Designing a minibinder against S-formylglutathione hydrolase

The target is S-formylglutathione hydrolase from Teladorsagia circumcincta.

Target sequence: MGGHGAIAVGLKHPDLFKSISAFAPICHPINSKWGQKALKKYLGIDTKTWEQYDSSLLLKTYNGPSRKILIDQGASDEFLSDGQLQPESLKSTGSVTVEVRTQPEYDHSYYFVATFIGDHFKFHAATLKPQNL

Starting binder sequence: QLYNVNPDFGIPFVPRDEDGIIKLALDLPPDPDEPPVSKLYVFIAKSVEELKELIRENLPEKDKEFVLEQIDKNPEYFQ

Folding the sequences together gives this model.
Amino acid sequence: MGGHGAIAVGLKHPDLFKSISAFAPICHPINSKWGQKALKKYLGIDTKTWEQYDSSLLLKTYNGPSRKILIDQGASDEFLSDGQLQPESLKSTGSVTVEVRTQPEYDHSYYFVATFIGDHFKFHAATLKPQNL
Amino acid sequence: QLYNVNPDFGIPFVPRDEDGIIKLALDLPPDPDEPPVSKLYVFIAKSVEELKELIRENLPEKDKEFVLEQIDKNPEYFQ
Repeated sequence: MGGHGAIAVGLKHPDLFKSISAFAPICHPINSKWGQKALKKYLGIDTKTWEQYDSSLLLKTYNGPSRKILIDQGASDEFLSDGQLQPESLKSTGSVTVEVRTQPEYDHSYYFVATFIGDHFKFHAATLKPQNL
Repeated sequence: QLYNVNPDFGIPFVPRDEDGIIKLALDLPPDPDEPPVSKLYVFIAKSVEELKELIRENLPEKDKEFVLEQIDKNPEYFQ
């Protein structure tokens, strides 16, 4: 639940986090084997409590200020092909713009993150200083 | 190849707010053989130097070196 946690926290606390980005997040953990295993371990078996920690569901019910989410996803990522990440579940709404960038020839690695992390820093800086775009 | 680790690494924030405060949340990967439940670190700092000290003090060694390197390689976004 790496990048998933960042998205969930950012959506739950718009007063603290003005922008959100993630690399290869688990986007719909309620509907993935790894996500269900993690949610059960940390929240127990009551699946109603899981909904408060699922980024795709939090996005659908978000009613705060408008915001943007930037996601980079490696096209050769083995967890993506195994169906664990499900970035298609994070669809833009009227108040939240979600940009999923699928990066060809990248896998699930820090090399992938290092390649694109500068774009994420630029993205976050632009939220506070728009003229730096 | 720089790194071969699980990078479900989230960066929800790096900007200075209106008071010049840096807030950085890092959602770091768990051990490879466990469910992908991450450790979330939230750093609140008045300067890049303070942010780096907080990272050095609190992140695991492998993650801190990567994060510090990315900050150093992108100084224009931490001004």

Every structure and every verdict on binding here comes from computation, not from experiment.

1. Does changing the binder's F to L at position 9, E to D at 34 and P to F at 36 give the target a stronger partner? Yes, a stronger one is predicted, and this variant becomes the parent, the design on which further substitutions are made. L9 keeps its strand's backbone hydrogen bond to target F23 but gives up packing on Y110 and V113. Two previously idle loop positions engage: D34 forms a salt bridge with target K41, and F36 rests on target W34, K37 and A38. The loop's gains may outweigh the strand's loss.

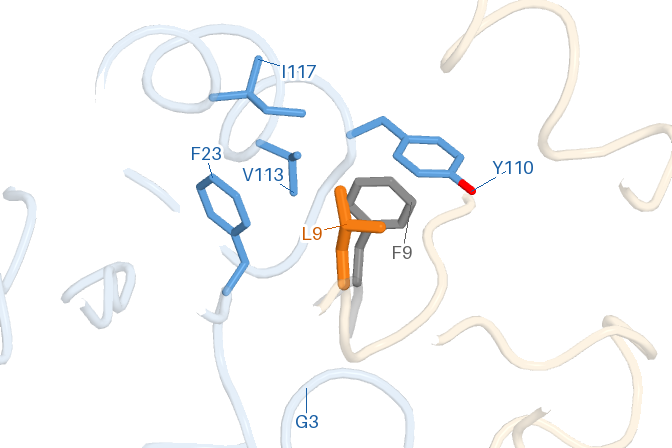
F to L at position 9, with the old side chain gray, the new one orange, and target residues including F23, Y110 and V113 blue. Dashes in these pictures mark polar contacts in a single prediction; the text follows the consensus of the predictions, so the two can differ.

2. How would Y to I at position 3, Q to L at 70 and N to Y at 74 change the interaction? They are predicted to weaken it. In the parent, Y3 lies against target S109, Q70 against target A114 and I117, and N74 against target F121. The variant cannot be placed confidently, so its contacts offer no explanation.

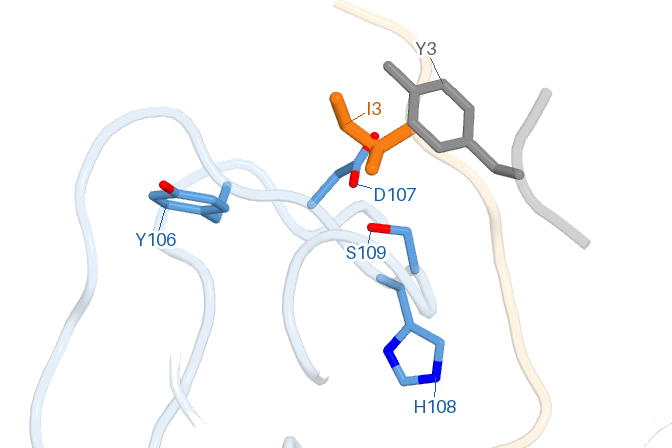
Y to I at position 3, overlaid on the parent's pose near target H108 and S109.

3. Are Y to K at position 3, N to K at 6 and N to D at 74 favourable or unfavourable for binding? Unfavourable, by prediction, and no reliable pose emerges. The parent's Y3 meets target S109, its N6 grazes target H108 and Y110, and its N74 meets target F121. Three neutral side chains become charged, which could make them costlier to shield from water.

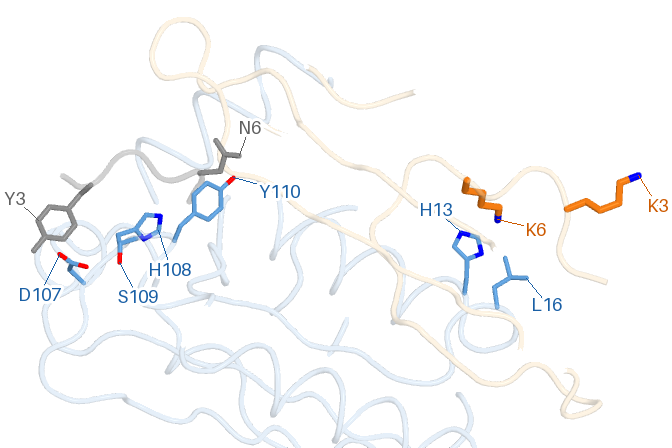
N to K at position 6 and Y to K at 3, overlaid on the parent's pose near target H108, S109 and Y110.

4. Is the variant with V to Y at position 5, D to N at 8 and F to L at 36 a gain or a loss? Seemingly neither; the prediction is a wash, and the parent stays. Y5 meets target Y110 as valine did, joined now by binder Y3. N8 trades a hydrogen bond to the target's G2 backbone for one to H108. L36 keeps target A38 but exchanges W34 and K37 for neighbours including P29 and L39. The contacts rearrange without evident benefit.

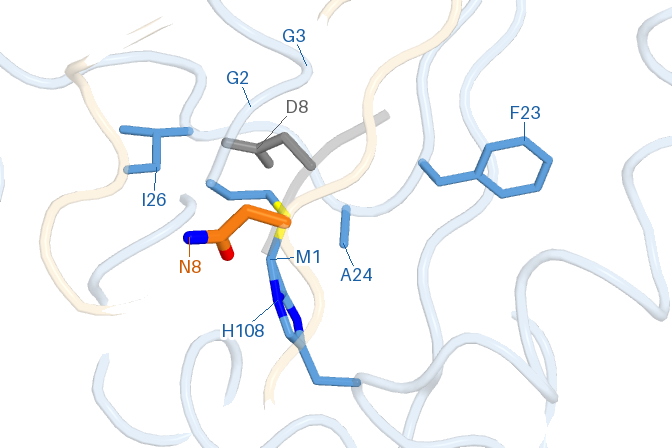
D to N at position 8, beside target M1, G2 and H108.

5. Does binding get worse or better with G to T at position 10, F to N at 13 and S to W at 38? Most likely worse, the computation says, and the variant's placement is uncertain. All three parent residues only brush the target: G10 near target S21 and A22, F13 near target S19 and H124, and S38 near target M1 and G2. Light contact need not mean spare room, so threonine or tryptophan might crowd the site.

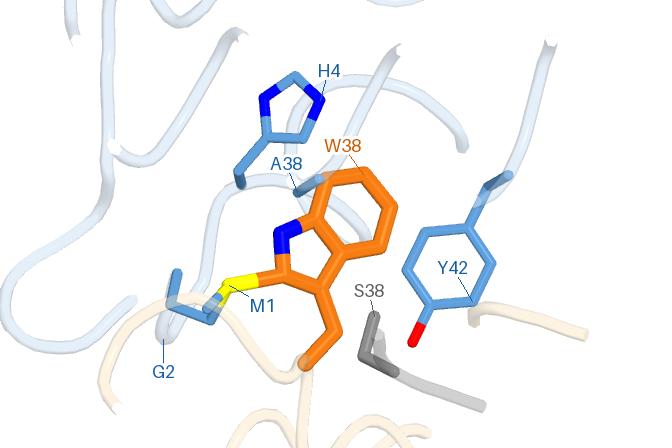
S to W at position 38, near target M1, G2 and Y42.

6. If V to Q at position 5, D to F at 63 and F to R at 78 were made, would binding suffer? Yes, predicted binding suffers badly, with no dependable pose. The parent's V5 packs against target Y110, its D63 hydrogen bonds to that tyrosine, and its F78 lies on target F121. Phenylalanine's side chain cannot make that bond, and the other substitutions put polar groups at hydrophobic contacts; any could contribute.

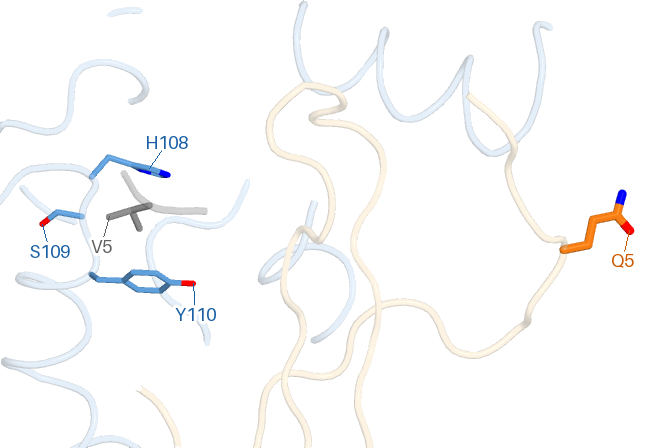
V to Q at position 5, overlaid on the parent's pose near target H108, S109 and Y110.

7. Does D to A at position 27 give the target a stronger partner than the parent? No, an equivalent one is predicted, and the parent is retained. D27 hydrogen bonds to the backbone of target G5 and A6, whereas alanine merely rests against the latter. Elsewhere, binder F36 exchanges contact with target K37 for M1. Because this substitution comes alone, it suggests that those bonds add little overall, perhaps because aspartate must shed water to form them.

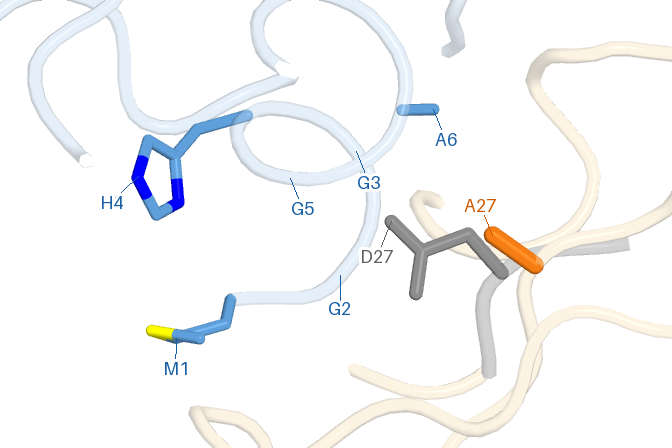
D to A at position 27, beside target G2, G5 and A6.

8. How would D to Y at position 27, F to L at 36 and D to R at 63 change the interaction? They likely wouldn't, by prediction, so the parent stays. Y27 loses aspartate's hydrogen bonds but reaches target V9. L36 covers the same target residues as phenylalanine and adds a backbone hydrogen bond to target Y42. R63 still hydrogen bonds to target Y110, suggesting that this contact needs no particular charge.

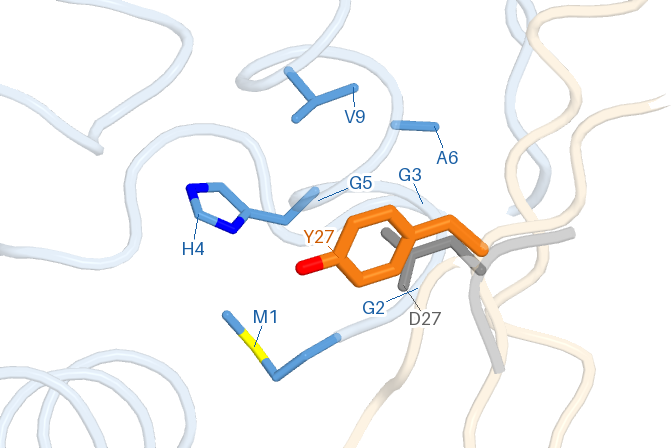
D to Y at position 27, beside target G5, A6 and V9.

9. Is P to L at position 12 favourable or unfavourable for binding? Strongly favourable in the prediction, and this variant becomes the parent. Proline touches only target F17, while leucine reaches A6, G10, F17 and I20. Binder V14 also gains contact with target F17. Here a single substitution earns the credit: leucine probably fills a hydrophobic recess, and it may also suit a strand better than proline does.

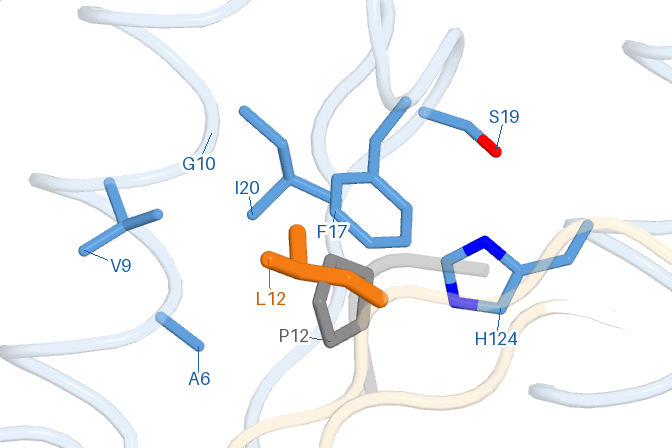
P to L at position 12, among target A6, G10, F17 and I20.

10. Is the variant with V to S at position 37, D to N at 63 and Y to D at 77 a gain or a loss? Seemingly a large loss, as modelled. S37 scarcely reaches target Y42, and D77 loses target A125 while remaining against F121 and K122. N63 preserves the hydrogen bond to target Y110. The likelier culprits are therefore the two small polar side chains now facing aromatic rings at 37 and 77.

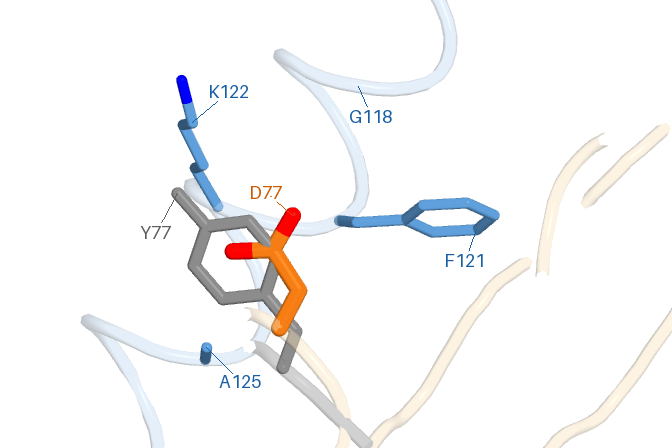
Y to D at position 77, beside target F121, K122 and A125.

11. Does binding get worse or better with V to A at position 5 and L to V at 12? Worse, according to the prediction. A5 still meets target Y110, but V12 holds only target A6 and F17, losing G10 and I20. Binder V14 also leaves target F17. Valine seems too short for the recess, though its effect is not isolated.

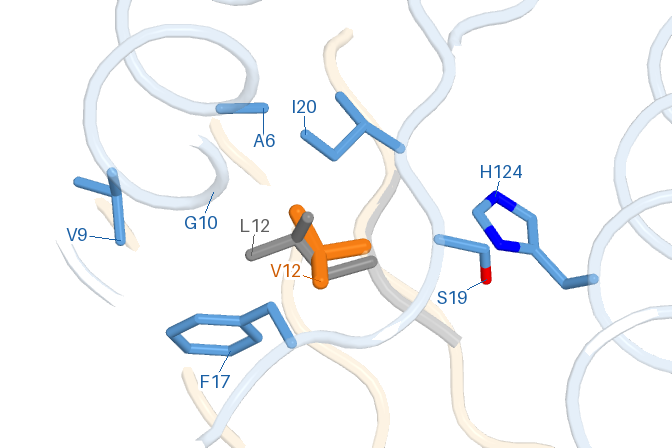
L to V at position 12, among target A6, G10, F17 and I20.

12. If P to Y at position 15, V to I at 37 and K to A at 64 were made, would binding suffer? No, it is predicted to improve, making this the new parent. Y15 keeps target L128 but leaves H124 and A125, while binder I11 gains packing on target F121 and H124. I37 stays on target Y42, and position 64 makes no lasting contact before or after. A better seated strand or the larger side chain at 37 could be responsible.

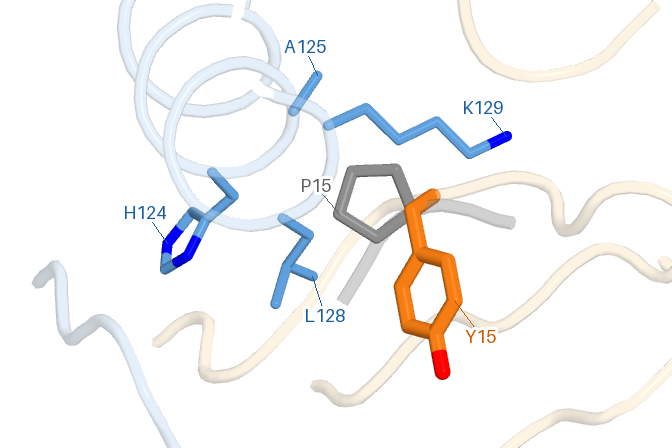
P to Y at position 15, near target H124, A125 and L128.

13. Do L to F at position 12, R to I at 16 and F to Y at 36 give the target a stronger partner? No, a far weaker one is predicted. The pose shifts: F12 loses leucine's hydrophobic contacts, making only a backbone hydrogen bond to target H124, and binder L9 and I11 lose their backbone pairing with target F23 and S21. Y36 touches only target K37, and position 16 remains unengaged. Phenylalanine may be too bulky for the recess, prying the strand away.

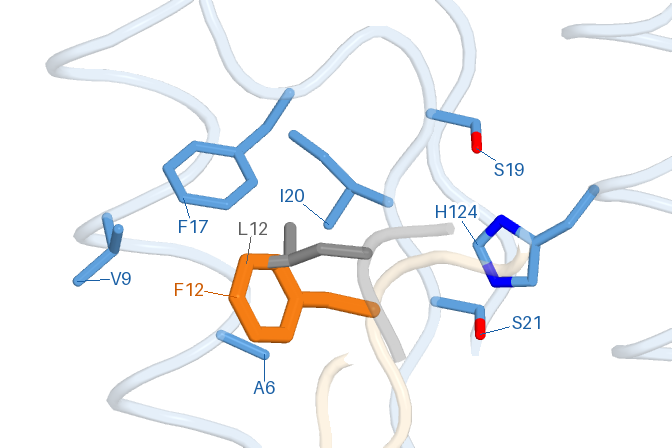
L to F at position 12, near target F17, I20, S21 and H124.

14. How would N to A at position 6, P to V at 7 and D to Y at 63 change the interaction? Little change is expected, and the parent stays. The new alanine rests on target Y110, and V7 moves from target S109 to Y110 and V113. Y63 loses the hydrogen bond to target Y110 and only skims it. Added packing may offset the lost bond.

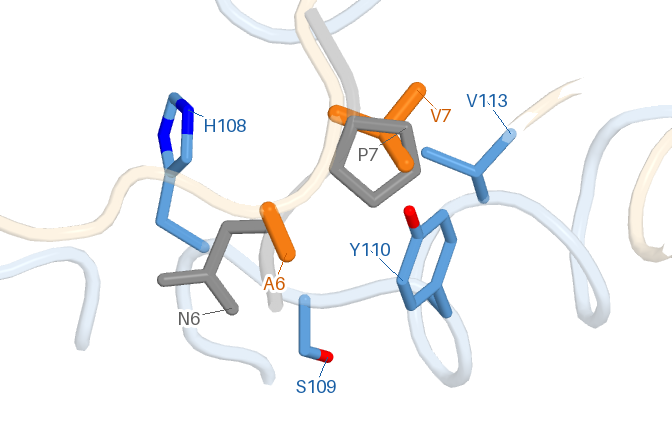
P to V at position 7 and N to A at 6, near target S109, Y110 and V113.

15. Are D to S at position 8 and D to E at 63 favourable or unfavourable? Favourable for predicted binding, and both pass into the new parent. S8 lies against target M1, and its hydrogen bond moves from that residue's backbone to G2's. The longer E63 keeps the bond to target Y110. Binder V5 gains target F79, while F36 shifts from target M1 and W34 to H4 and I26. The benefit may come from these loops resettling.

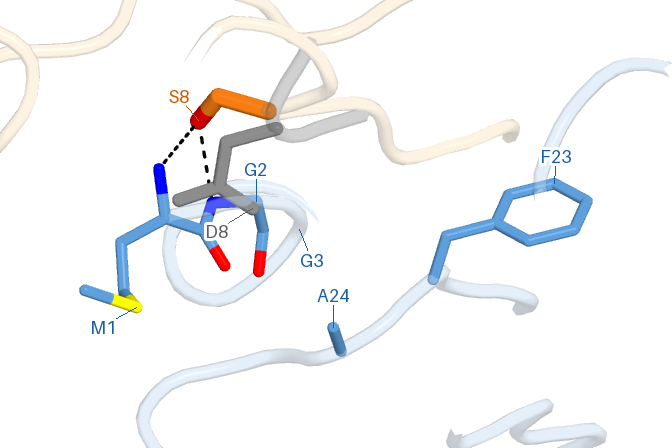
D to S at position 8, beside target M1, G2 and G3.

16. Is the variant with L to E at position 2, N to D at 74 and F to Y at 78 a gain or a loss? Seemingly a heavy loss in computed binding. E2 leaves target W34, D74 leaves target F121, and Y78 only grazes that same phenylalanine. A salt bridge from binder D34 to target K41 does not compensate. Each substitution adds charge or polarity opposite an aromatic ring, plausibly discouraging close packing.

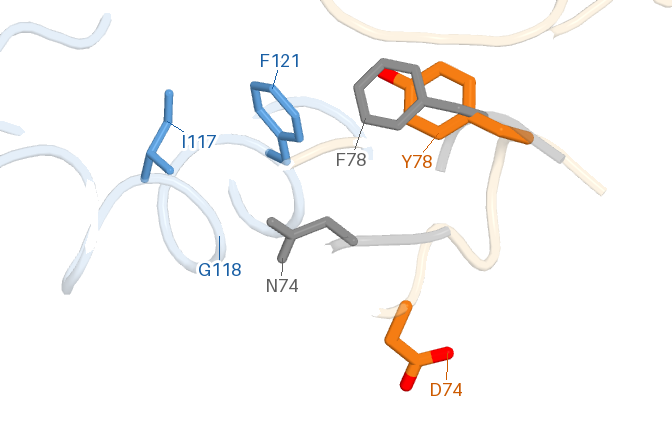
N to D at position 74 and F to Y at 78, near target I117, G118 and F121.

17. Does binding get worse or better with I to L at position 11, D to L at 27 and Y to E at 77? Much worse, by prediction, with no trustworthy pose. The parent's I11 pairs with target S21 and packs against I117, F121 and H124; its D27 meets target G5 and A6; its Y77 covers target F121, K122 and A125. Glutamate at 77 recalls the earlier aspartate there, though losing isoleucine's strand-friendly branching could also matter.

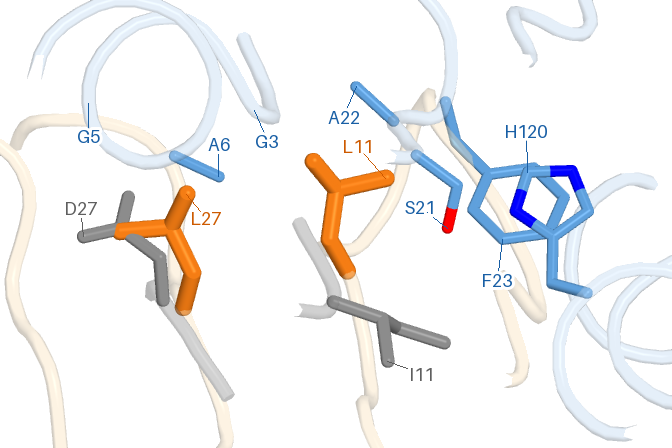
I to L at position 11 and D to L at 27, overlaid on the parent's pose near target G5, A6 and S21.

18. If V to P at position 5 and I to V at 37 were made, would binding suffer? Yes, it is expected to. P5 keeps target H108 but trades M1 and F79 for W34, and binder F36 loses target H4 and I26. V37 still meets target Y42, with a smaller side chain. Proline may reshape its loop, or valine may cover the tyrosine less fully.

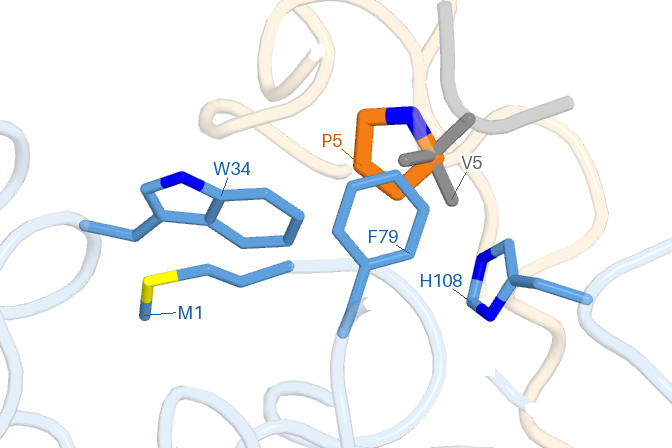
V to P at position 5, near target M1, W34, F79 and H108.

The best design is variant 15, which carries the substitutions of variants 1, 9 and 12 as well as its own, and is predicted to bind far better than the start.

Final sequence: QLYNVNPSLGILFVYRDEDGIIKLALDLPPDPDDPFISKLYVFIAKSVEELKELIRENLPEKEAEFVLEQIDKNPEYFQ

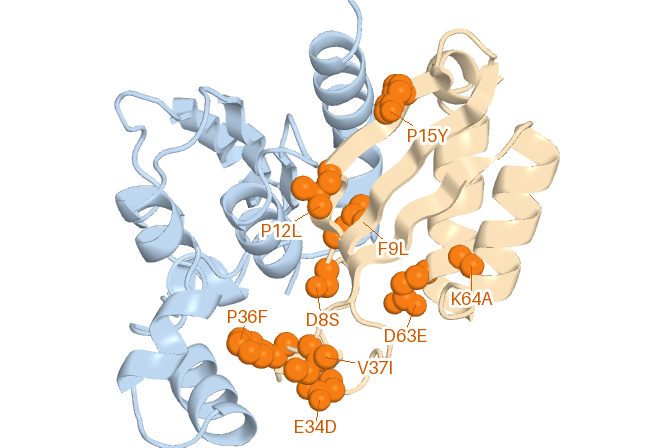
The final complex, with the target pale blue, the binder pale orange and side chains that differ from the start as orange spheres.

The predictions favour a binder strand whose positions 9 and 11 pair through the backbone with target F23 and S21, with I11 also packing against target I117, F121 and H124. The clearest preference is leucine at position 12, facing target A6, F17 and I20. Proline is predicted to be much poorer there, and variants carrying valine or phenylalanine also lose ground.

Around that strand, the predictions favour hydrophobic cover for the target's aromatic rings: binder L2 on target W34, I37 on target Y42, F66 on target Y110, and Y77 and F78, alongside neutral N74, on target F121. Position 36 accepts phenylalanine or leucine. Positions 27 and 63 appear more tolerant, although the best design pairs E63, bonded to target Y110, with a small serine at 8. The things to avoid, inferred from combined substitutions, are charge at positions 74, 77 and 78, a smaller side chain at 37, and bulk that disturbs the strand's backbone pairing.